# Fitting a nanobody to the strands, helix and loops of YbeY

## The surface under the binder

The binder covers a patch of mixed character on its target: exposed edges of strand, one face of a helix, and a loop rich in alanine and proline. Greasy side chains sit in the middle, with acidic ones close by. The target is the bacterial endoribonuclease YbeY, an enzyme involved in ribosomal RNA maturation. The binder is a nanobody, a single antibody domain that reaches its target mainly through three loops, CDR1 to CDR3.

Every structure here, and every gain, loss or tie, is a computer's estimate and not a laboratory measurement.

Target sequence: MTVEPQADEAGIQTEIAVLSDLWDGLPEAEEIVRRAVDAVVARDDMTIPPDAELSVALADDAMVQRLNREYRAKDKPTNVLSFPAAHGPLLGDVVVAYETLVSEAGEEGLAPADHLTHLTIHGLLHLLGYDHETEAEAVAMEAMETSILAGLGIADPHATGRMMPDGPHARP

Starting binder sequence: QVQLVESGGGLVQAGGSLRLSCAASGFTSGISSAAWYRQAPGKEREWVAAISSVFGYTKYADSVKGRFTISRDNAKNTVYLQMNSLKPEDTAVYYCYVRSMGEYWGQGTQVTVSA

Here is the predicted structure of the unmutated complex.
Amino acid sequence: MTVEPQADEAGIQTEIAVLSDLWDGLPEAEEIVRRAVDAVVARDDMTIPPDAELSVALADDAMVQRLNREYRAKDKPTNVLSFPAAHGPLLGDVVVAYETLVSEAGEEGLAPADHLTHLTIHGLLHLLGYDHETEAEAVAMEAMETSILAGLGIADPHATGRMMPDGPHARP
Amino acid sequence: QVQLVESGGGLVQAGGSLRLSCAASGFTSGISSAAWYRQAPGKEREWVAAISSVFGYTKYADSVKGRFTISRDNAKNTVYLQMNSLKPEDTAVYYCYVRSMGEYWGQGTQVTVSA
Repeated sequence: MTVEPQADEAGIQTEIAVLSDLWDGLPEAEEIVRRAVDAVVARDDMTIPPDAELSVALADDAMVQRLNREYRAKDKPTNVLSFPAAHGPLLGDVVVAYETLVSEAGEEGLAPADHLTHLTIHGLLHLLGYDHETEAEAVAMEAMETSILAGLGIADPHATGRMMPDGPHARP
Repeated sequence: QVQLVESGGGLVQAGGSLRLSCAASGFTSGISSAAWYRQAPGKEREWVAAISSVFGYTKYADSVKGRFTISRDNAKNTVYLQMNSLKPEDTAVYYCYVRSMGEYWGQGTQVTVSA
């Protein structure tokens, strides 16, 4: 038995790199990422290329800012970056910034684990060809994200059952 | 403005080596991922090798595994394909494909491997 594959033959072979000690603050992060990937793969309306591979980097704001500057011509951090690969079966890279993840979770009243799940799904859907170029595309992608999160028992991050009337980010 | 220029092709005897280069100019950001494709006469274009953008992961078609090596030098915005132990079956036009803030194809460079 080889030890290199992380998923079964029907899933996405996911390599996870923990590139910052800050992730000690969320020690289940690798399991969370794998569960998020599995949830995307499990959908019956999702086409996954055979032998698909994914790279996930659990990084920090400084690293994401450098990548954003180098590959996107933007010199600032962001929560997640996706870099499509030039050829399948490798889908590409998803890179998550720890500090921004935790800050956004705090602002939105989310568990950091739930936010990581969402950002992983979001990044993976981009690599699978979903996009935000039009309003219709954005609505469709958000609906897909919400549906996958609901299957994991995670509340819709864009729909609060209760208004947060004193926050400027009460509606995400 | 944005250009990919392949070089390093030519005529070589079987068993020989060539190194292809793909130099990107006019890019405002680095090469996030790249691949080489080839097209032999009368055949469809086929993938040869790819390199993942930020972490350097590489993959190869079975027909070239162990003989070809893709690499990247982001300081020069250049992608390479080192081709060793060449066979007549490797004869094709080789195309560089690059992703950055968009998708770009080179014009191609001819590789001819004589028996």

Residues are counted straight along each chain. In the starting model, the binder's CDR1 lies near the target's helix residues Glu70 and Tyr71. CDR2 crosses the strands around Ser55, Ala57 and Asp93, and CDR3 reaches Pro84 and Ala86. This design is the first template, and each variant is compared with the best design so far.

## CDR2 across the strands

The first variant carried one mutation, threonine 58 to isoleucine, in the binder's CDR2. Thr58 had no steady contact with the target. With isoleucine there, the binder may well bind the target less avidly, a plain predicted loss, so the template stayed. Ile58 found no steady contact either, while the binder's Tyr37 and Trp47 gained packing on the target's His87 and Pro89. The contacts don't explain the drop.

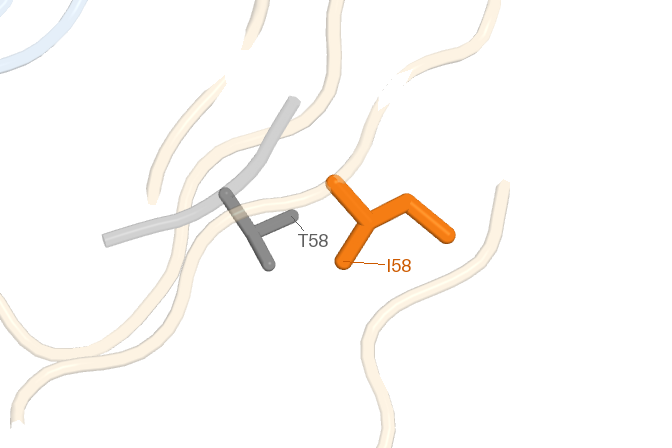
Threonine 58 to isoleucine in the binder, with the old side chain in gray and the new one in orange; no target residue (blue) is close enough to be drawn. The close-ups each come from a single predicted structure, whose polar contacts are dashed; the text counts only contacts that most of the models share.

The next variant combined serine 33 to alanine, phenylalanine 55 to leucine and tyrosine 57 to serine. Ser33 hydrogen-bonded to the target's backbone at Pro84 and Ala86. Phe55 packed on Leu19, Ala57, Asp93 and Val95, and Tyr57 packed on Ser55 and hydrogen-bonded to Glu15. There is reason to expect that the trio makes binding to the target stronger, by a plain predicted margin, and it became the new template. Leu55 now packed on Ala17, Ser55 and Ala57, and its backbone bonded to Asp93. Ser57 hydrogen-bonded to Glu15 and Ser55, and Ala33 kept only packing on Ala85. The smaller side chains may simply fit more closely, but the three can't be separated.

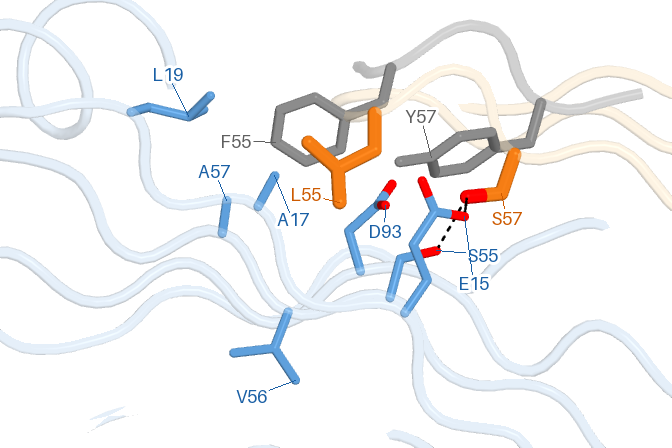
Phenylalanine 55 to leucine and tyrosine 57 to serine in the binder, near the target's Glu15, Ala17, Ser55, Ala57 and Asp93.

Another trio touched all three loops: isoleucine 31 to threonine, lysine 59 to isoleucine and arginine 99 to lysine. Ile31 and Arg99 made only light contact, with Tyr71 and with Pro84 and Ala85. Lys59 did more, with a salt bridge to the target's Glu53, a hydrogen bond to the backbone of Asp51, and packing on Pro89 and Leu90. The likely effect is that predicted binding gets neither stronger nor weaker, and the template stayed. Ile59 gave up the charge pairing but still packed on Glu53, Pro89 and Leu90. Thr31 gained a backbone hydrogen bond to Tyr71, and Lys99 packed on Ala86. Gains and losses may have roughly cancelled.

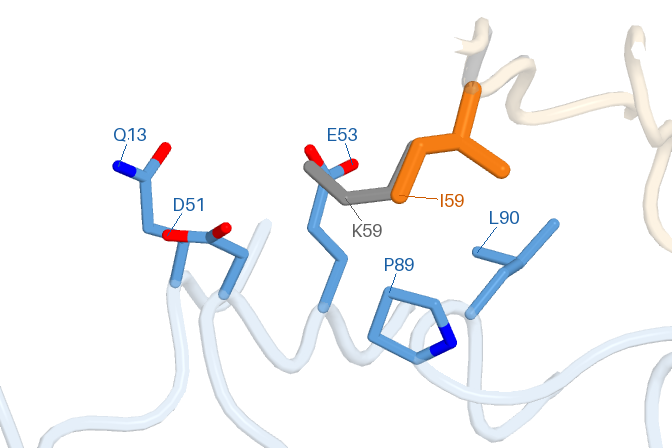
Lysine 59 to isoleucine in the binder, near the target's Asp51, Glu53, Pro89 and Leu90.

## The alanine-rich loop and the greasy center

Alanine 35 to phenylalanine came alone. Ala35, at the end of CDR1, just grazed the target's Ala86. With phenylalanine in place, predicted binding to the target is far weaker than for the running best, so the template was kept. The model gave no reliable placement for the new side chain. A large aromatic ring probably has too little room where a small methyl group sat.

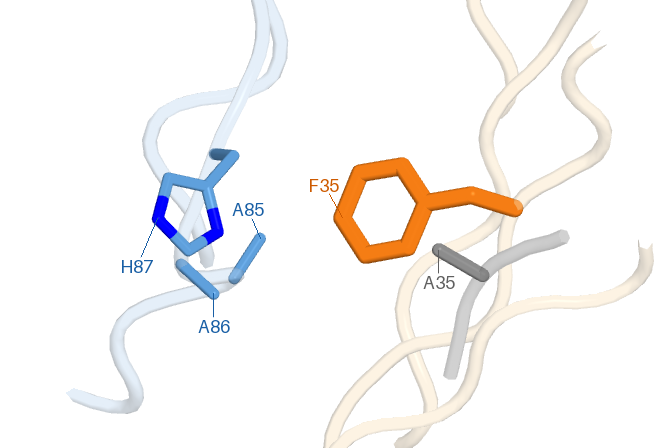
Alanine 35 to phenylalanine in the binder, near the target's Ala85, Ala86 and His87.

Next came glycine 30 to lysine, serine 52 to asparagine and valine 54 to arginine. Gly30 paired backbone to backbone with the target's Glu70, and Ser52 hydrogen-bonded to Asp93. Val54 packed on Leu67, Phe83, Asp93 and Val95. Together these mutations render the binder much less sticky toward the target, by prediction, and the template held. No trustworthy arrangement emerged, so there are no new contacts to read. A charged arginine suits the greasy surroundings of Val54 poorly, which may be part of the cause, though the variant doesn't isolate it.

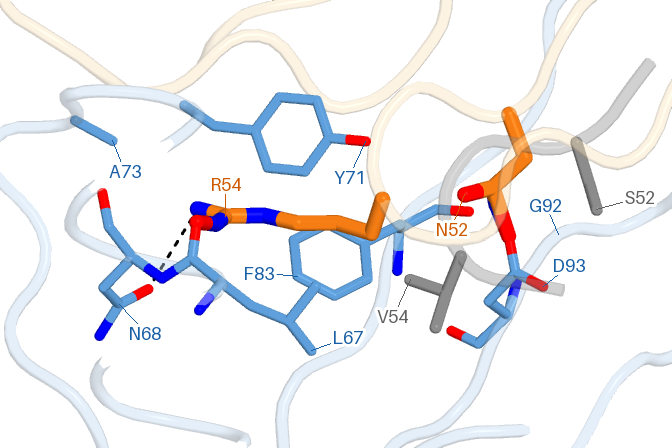
Valine 54 to arginine and serine 52 to asparagine in the binder, near the target's Leu67, Tyr71, Phe83 and Asp93.

Leucine 55 to serine tested a single side chain. Leu55 packed on the target's Ala17, Ser55 and Ala57, while its backbone bonded to Asp93. The interface after this mutation is plausibly much less stable, according to the model, and the template stayed. The binder again had no dependable position. Serine is smaller and polar, so a likely reason is the loss of greasy contact.

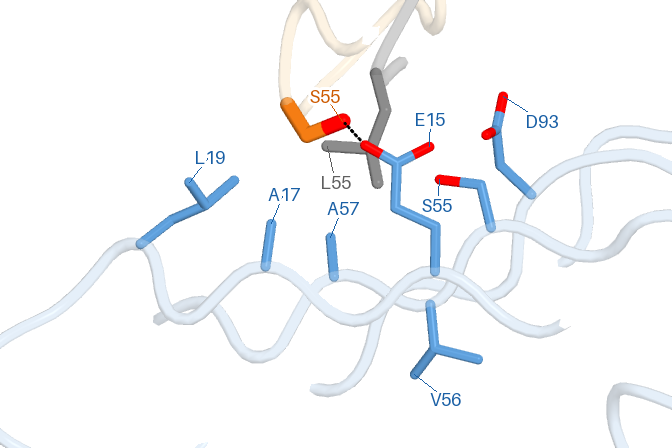
Leucine 55 to serine in the binder, near the target's Ala17, Ser55, Ala57 and Asp93.

Three CDR2 mutations followed: serine 53 to arginine, valine 54 to alanine and serine 57 to histidine. Ser53 packed on the target's Phe83, with a backbone hydrogen bond to Asp93. Val54 had its greasy contacts, and Ser57 its hydrogen bonds to Glu15 and Ser55. With this trio, the binder may well bind the target far less avidly, so the prediction left the template unchanged. His57 actually gained contacts, including a hydrogen bond to Glu53, and Arg53 moved onto Tyr71. Ala54, however, lost Leu67, Phe83 and Val95, and its smaller side chain may account for some of the damage.

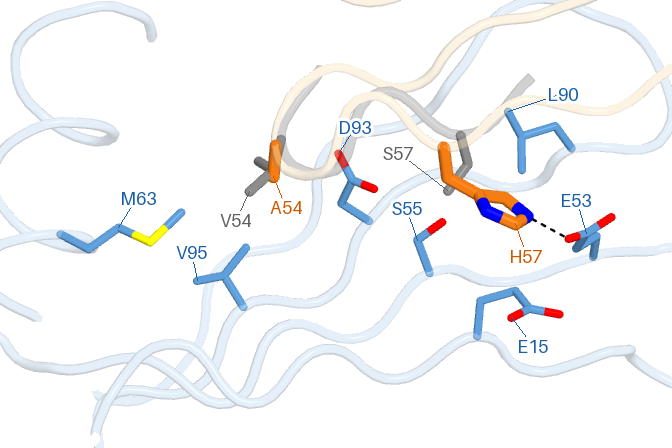
Valine 54 to alanine and serine 57 to histidine in the binder, near the target's Glu15, Glu53, Ser55, Leu90 and Asp93.

## CDR1 on the helix, CDR2 on the strands

The next variant joined serine 29 to valine, serine 52 to threonine and threonine 58 to isoleucine. Ser29 packed on the target's Tyr71, Ser52 hydrogen-bonded to Asp93, and Thr58 only brushed Glu53. There is reason to expect that this combination makes binding stronger, a plain predicted gain, and it became the template. Val29 now packed on Glu70, Tyr71 and Ala73, and Thr52 on Leu90, while Ile58 had no steady contact. Added greasy surface at position 29 may have helped, but credit belongs to the set. Isoleucine 58 had looked unfavorable alone in the starting design.

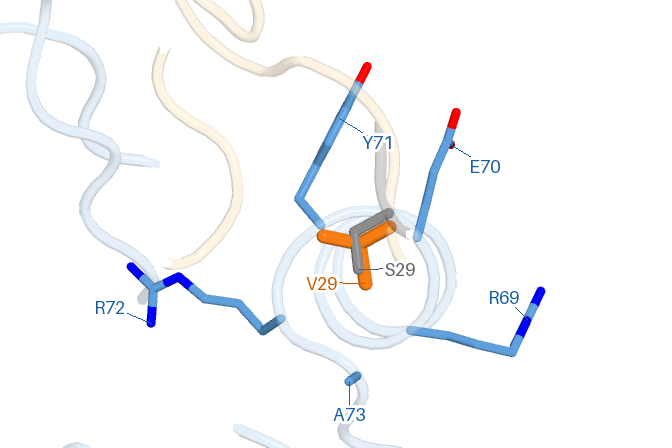
Serine 29 to valine in the binder, near the target's Glu70, Tyr71 and Ala73.

Valine 29 to arginine, leucine 55 to threonine and serine 57 to glutamate came together. They replaced the packing of Val29 just described, Leu55's packing on the target's Glu15, Ala17 and Ser55, and Ser57's hydrogen bonds to Glu15 and Ser55. The likely effect is that binding gets much weaker, by prediction, and the template remained. Arg29 kept only Ala73, and Thr55 lost Ala17. Glu57 sat close to Glu15 and Glu53, where like charges should repel, one probable contributor among three changes.

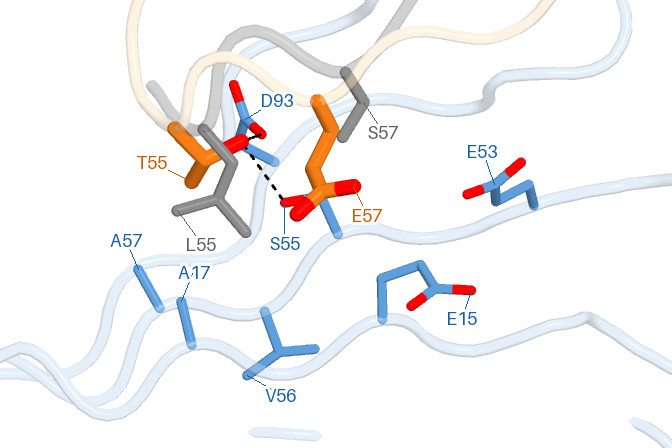
Leucine 55 to threonine and serine 57 to glutamate in the binder, near the target's Glu15, Ala17, Glu53, Ser55 and Asp93.

Serine 32 to proline was a lone change in CDR1, where Ser32 packed on the target's Tyr71. With proline in place, predicted binding is plainly weaker than for the running best, and the template stayed. Pro32 still packed on Tyr71. Elsewhere the binder lost Tyr37's hydrogen bond to the backbone of Ala86 and Ser53's backbone bond to Asp93, which may matter more than the direct contact.

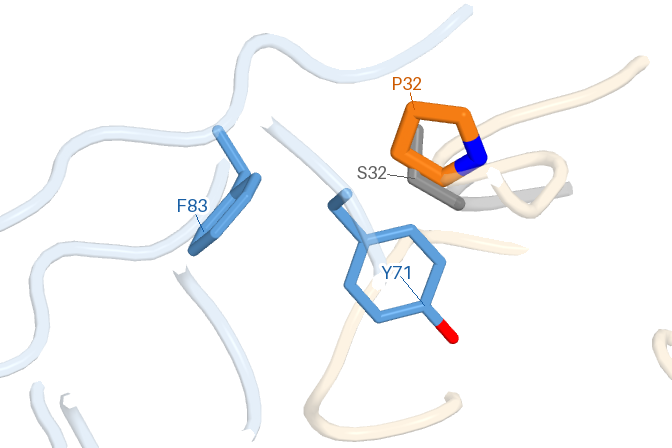
Serine 32 to proline in the binder, near the target's Tyr71 and Phe83.

Leucine 55 to asparagine returned to the leucine resting on Glu15, Ala17 and Ser55 of the target. By prediction, this mutation renders the binder much less sticky toward the target, so it was not carried forward. No believable pose came out of the model. As with serine, a polar side chain probably makes a poor substitute for a greasy one here.

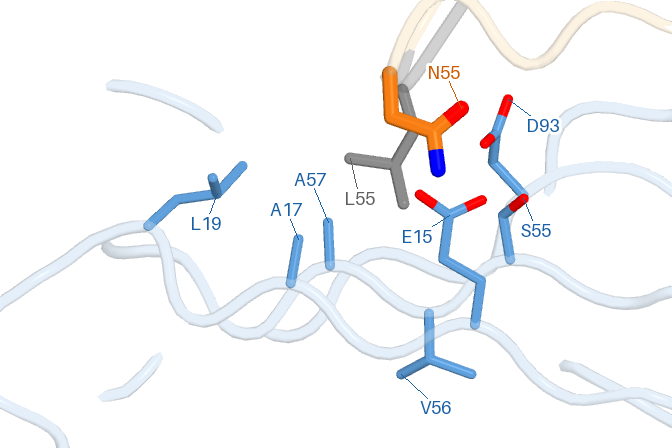
Leucine 55 to asparagine in the binder, laid onto the earlier design's pose, near the target's Glu15, Ala17, Ser55 and Asp93.

Serine 32 to arginine put a long, charged side chain beside the target's Tyr71, which Ser32 had packed against. The interface is plausibly less stable, a plain predicted loss, and the template was retained. Arg32 kept contact with Tyr71, but neighboring Val29 lost Tyr71 and Ala73, and Gly30 lost its backbone pairing with Glu70. The bulkier side chain may have displaced its neighbors.

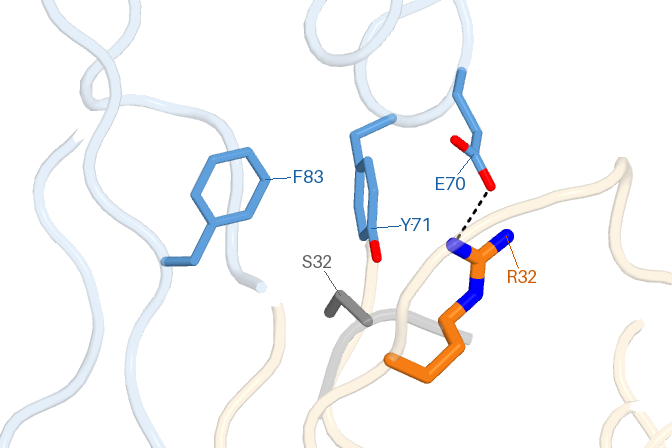
Serine 32 to arginine in the binder, near the target's Glu70, Tyr71 and Phe83.

Glycine 30 to histidine, serine 32 to tyrosine and valine 54 to histidine were then combined. At stake were Gly30's backbone pairing with the target's Glu70, Ser32's packing on Tyr71, and Val54's contacts with Leu67, Phe83, Asp93 and Val95. With all three, the binder may well bind the target far less avidly, by prediction, and the template stood. His30 kept the pairing, and Tyr32 reached Tyr71, Phe83 and Pro84. His54 kept only Leu67 and Val95; its more polar ring may suit this greasy spot less well, though the effects remain tangled.

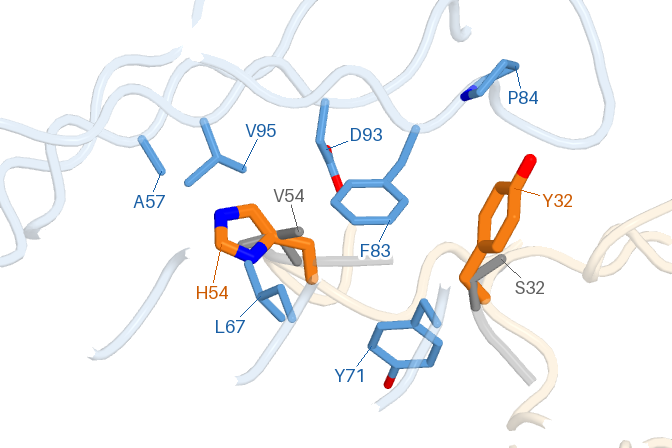
Valine 54 to histidine and serine 32 to tyrosine in the binder, near the target's Leu67, Tyr71, Phe83, Pro84 and Val95.

## From the strands to CDR3

Leucine 55 to phenylalanine, lysine 59 to asparagine and arginine 99 to tyrosine formed the next set. Leu55 held its usual place, Lys59 had its salt bridge to the target's Glu53 and packing on Leu90, and Arg99 packed on Pro84. There is reason to expect that these changes make binding much weaker, on the model's evidence, so the template was unchanged. Phe55 packed on Ser55, Ala57, Asp93 and Val95, and Tyr99 stayed on Pro84. Asn59 barely reached its old partners, and without lysine's positive charge the salt bridge was gone, a plausible part of the loss.

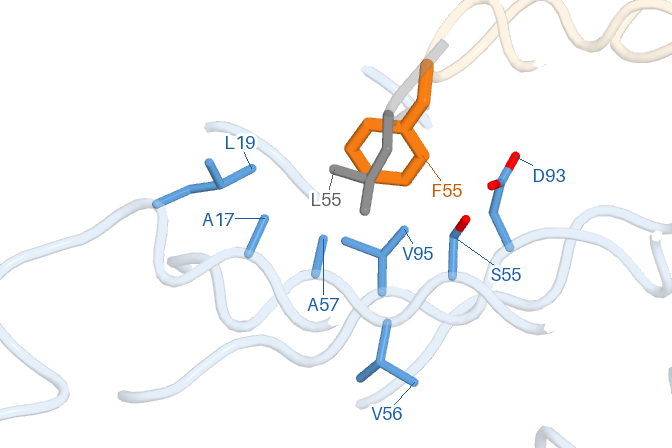
Leucine 55 to phenylalanine in the binder, near the target's Ala17, Ser55, Ala57, Asp93 and Val95.

Serine 53 to phenylalanine stood alone. Ser53 packed on the target's Phe83, and its backbone bonded to Asp93. The likely effect is that binding gets stronger, a plain predicted gain, and this variant became the template. Phe53 itself touched Tyr71 and Asp93 only lightly, and the backbone bond disappeared. Ser32 gained packing on Phe83, and Tyr37 a hydrogen bond to the backbone of His87. The direct contacts don't fully explain the improvement.

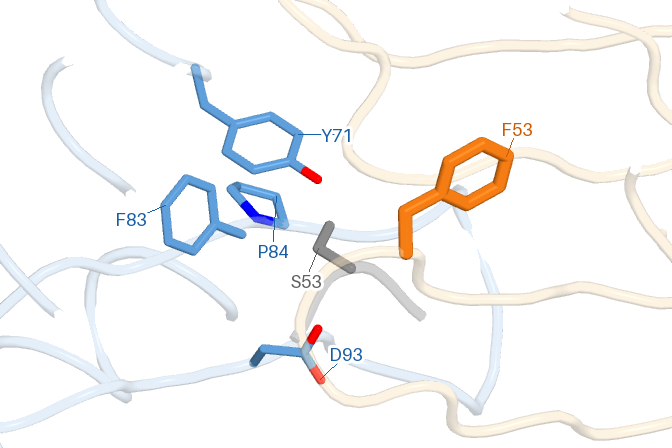
Serine 53 to phenylalanine in the binder, near the target's Tyr71, Phe83, Pro84 and Asp93.

Serine 57 to tyrosine, isoleucine 58 to threonine and methionine 101 to leucine came together. Ser57 hydrogen-bonded to the target's Ser55 and packed on Leu90, Ile58 lightly touched Leu90, and Met101 packed on Arg72. With these mutations in place, predicted binding is plainly weaker than for the running best, so the template stayed. Tyr57 packed on Glu15 and Ser55 but lost the hydrogen bond and Leu90. Leu101 kept Arg72, and Thr58 remained marginal. The lost Ser57 contacts may contribute, but no single change can be blamed.

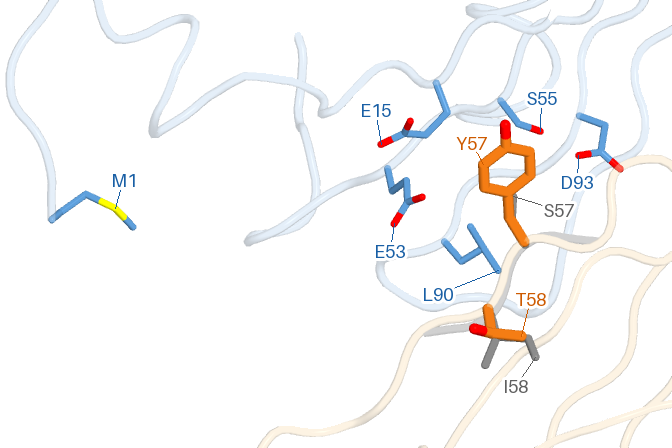
Serine 57 to tyrosine and isoleucine 58 to threonine in the binder, near the target's Glu15, Glu53, Ser55 and Leu90.

The best design overall is therefore the one with phenylalanine 53, predicted to bind far more strongly than the starting binder.

Final binder sequence: QVQLVESGGGLVQAGGSLRLSCAASGFTVGISAAAWYRQAPGKEREWVAAITFVLGSIKYADSVKGRFTISRDNAKNTVYLQMNSLKPEDTAVYYCYVRSMGEYWGQGTQVTVSA

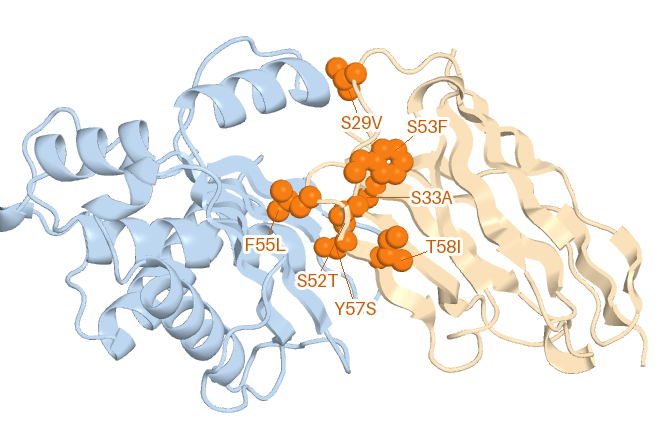
The whole final complex, with the target in pale blue, the binder in pale orange, and the side chains that differ from the start shown as orange spheres.

## What this target wants from a binder

The predictions favor a greasy, well-fitted CDR2. Position 55 gives the clearest lesson: leucine suits the strands around the target's Ser55 and Ala57, while serine and asparagine each failed badly alone. Threonine and phenylalanine appeared there only in losing mixtures. Valine 54 belongs against Leu67 and Phe83; arginine, alanine and histidine all came in much weaker combinations, so the case for it is strong but indirect. Phenylalanine 53 helped on its own, for reasons the contacts leave open.

Small residues seem to serve best at several other positions. Alanine 35 should stay small beside Ala86, and serine 32 was preferred to proline or arginine near Tyr71. Serine 57 looks a sound choice near Glu15 and Ser55, and a negative charge there is best avoided. Valine 29 is a reasonable partner for Tyr71 and Ala73, and glycine 30 for Glu70, although neither was tested alone.

Lysine 59 can pair with the acidic Asp51 and Glu53, but the evidence is mixed: isoleucine was tolerated in one combination, while asparagine appeared in a much weaker one. Isoleucine 58 depends on its company, having lost alone and later won as part of a set. In CDR3, arginine 99 and methionine 101 are worth keeping for their contacts with Pro84 and Arg72, with their individual value still unsettled.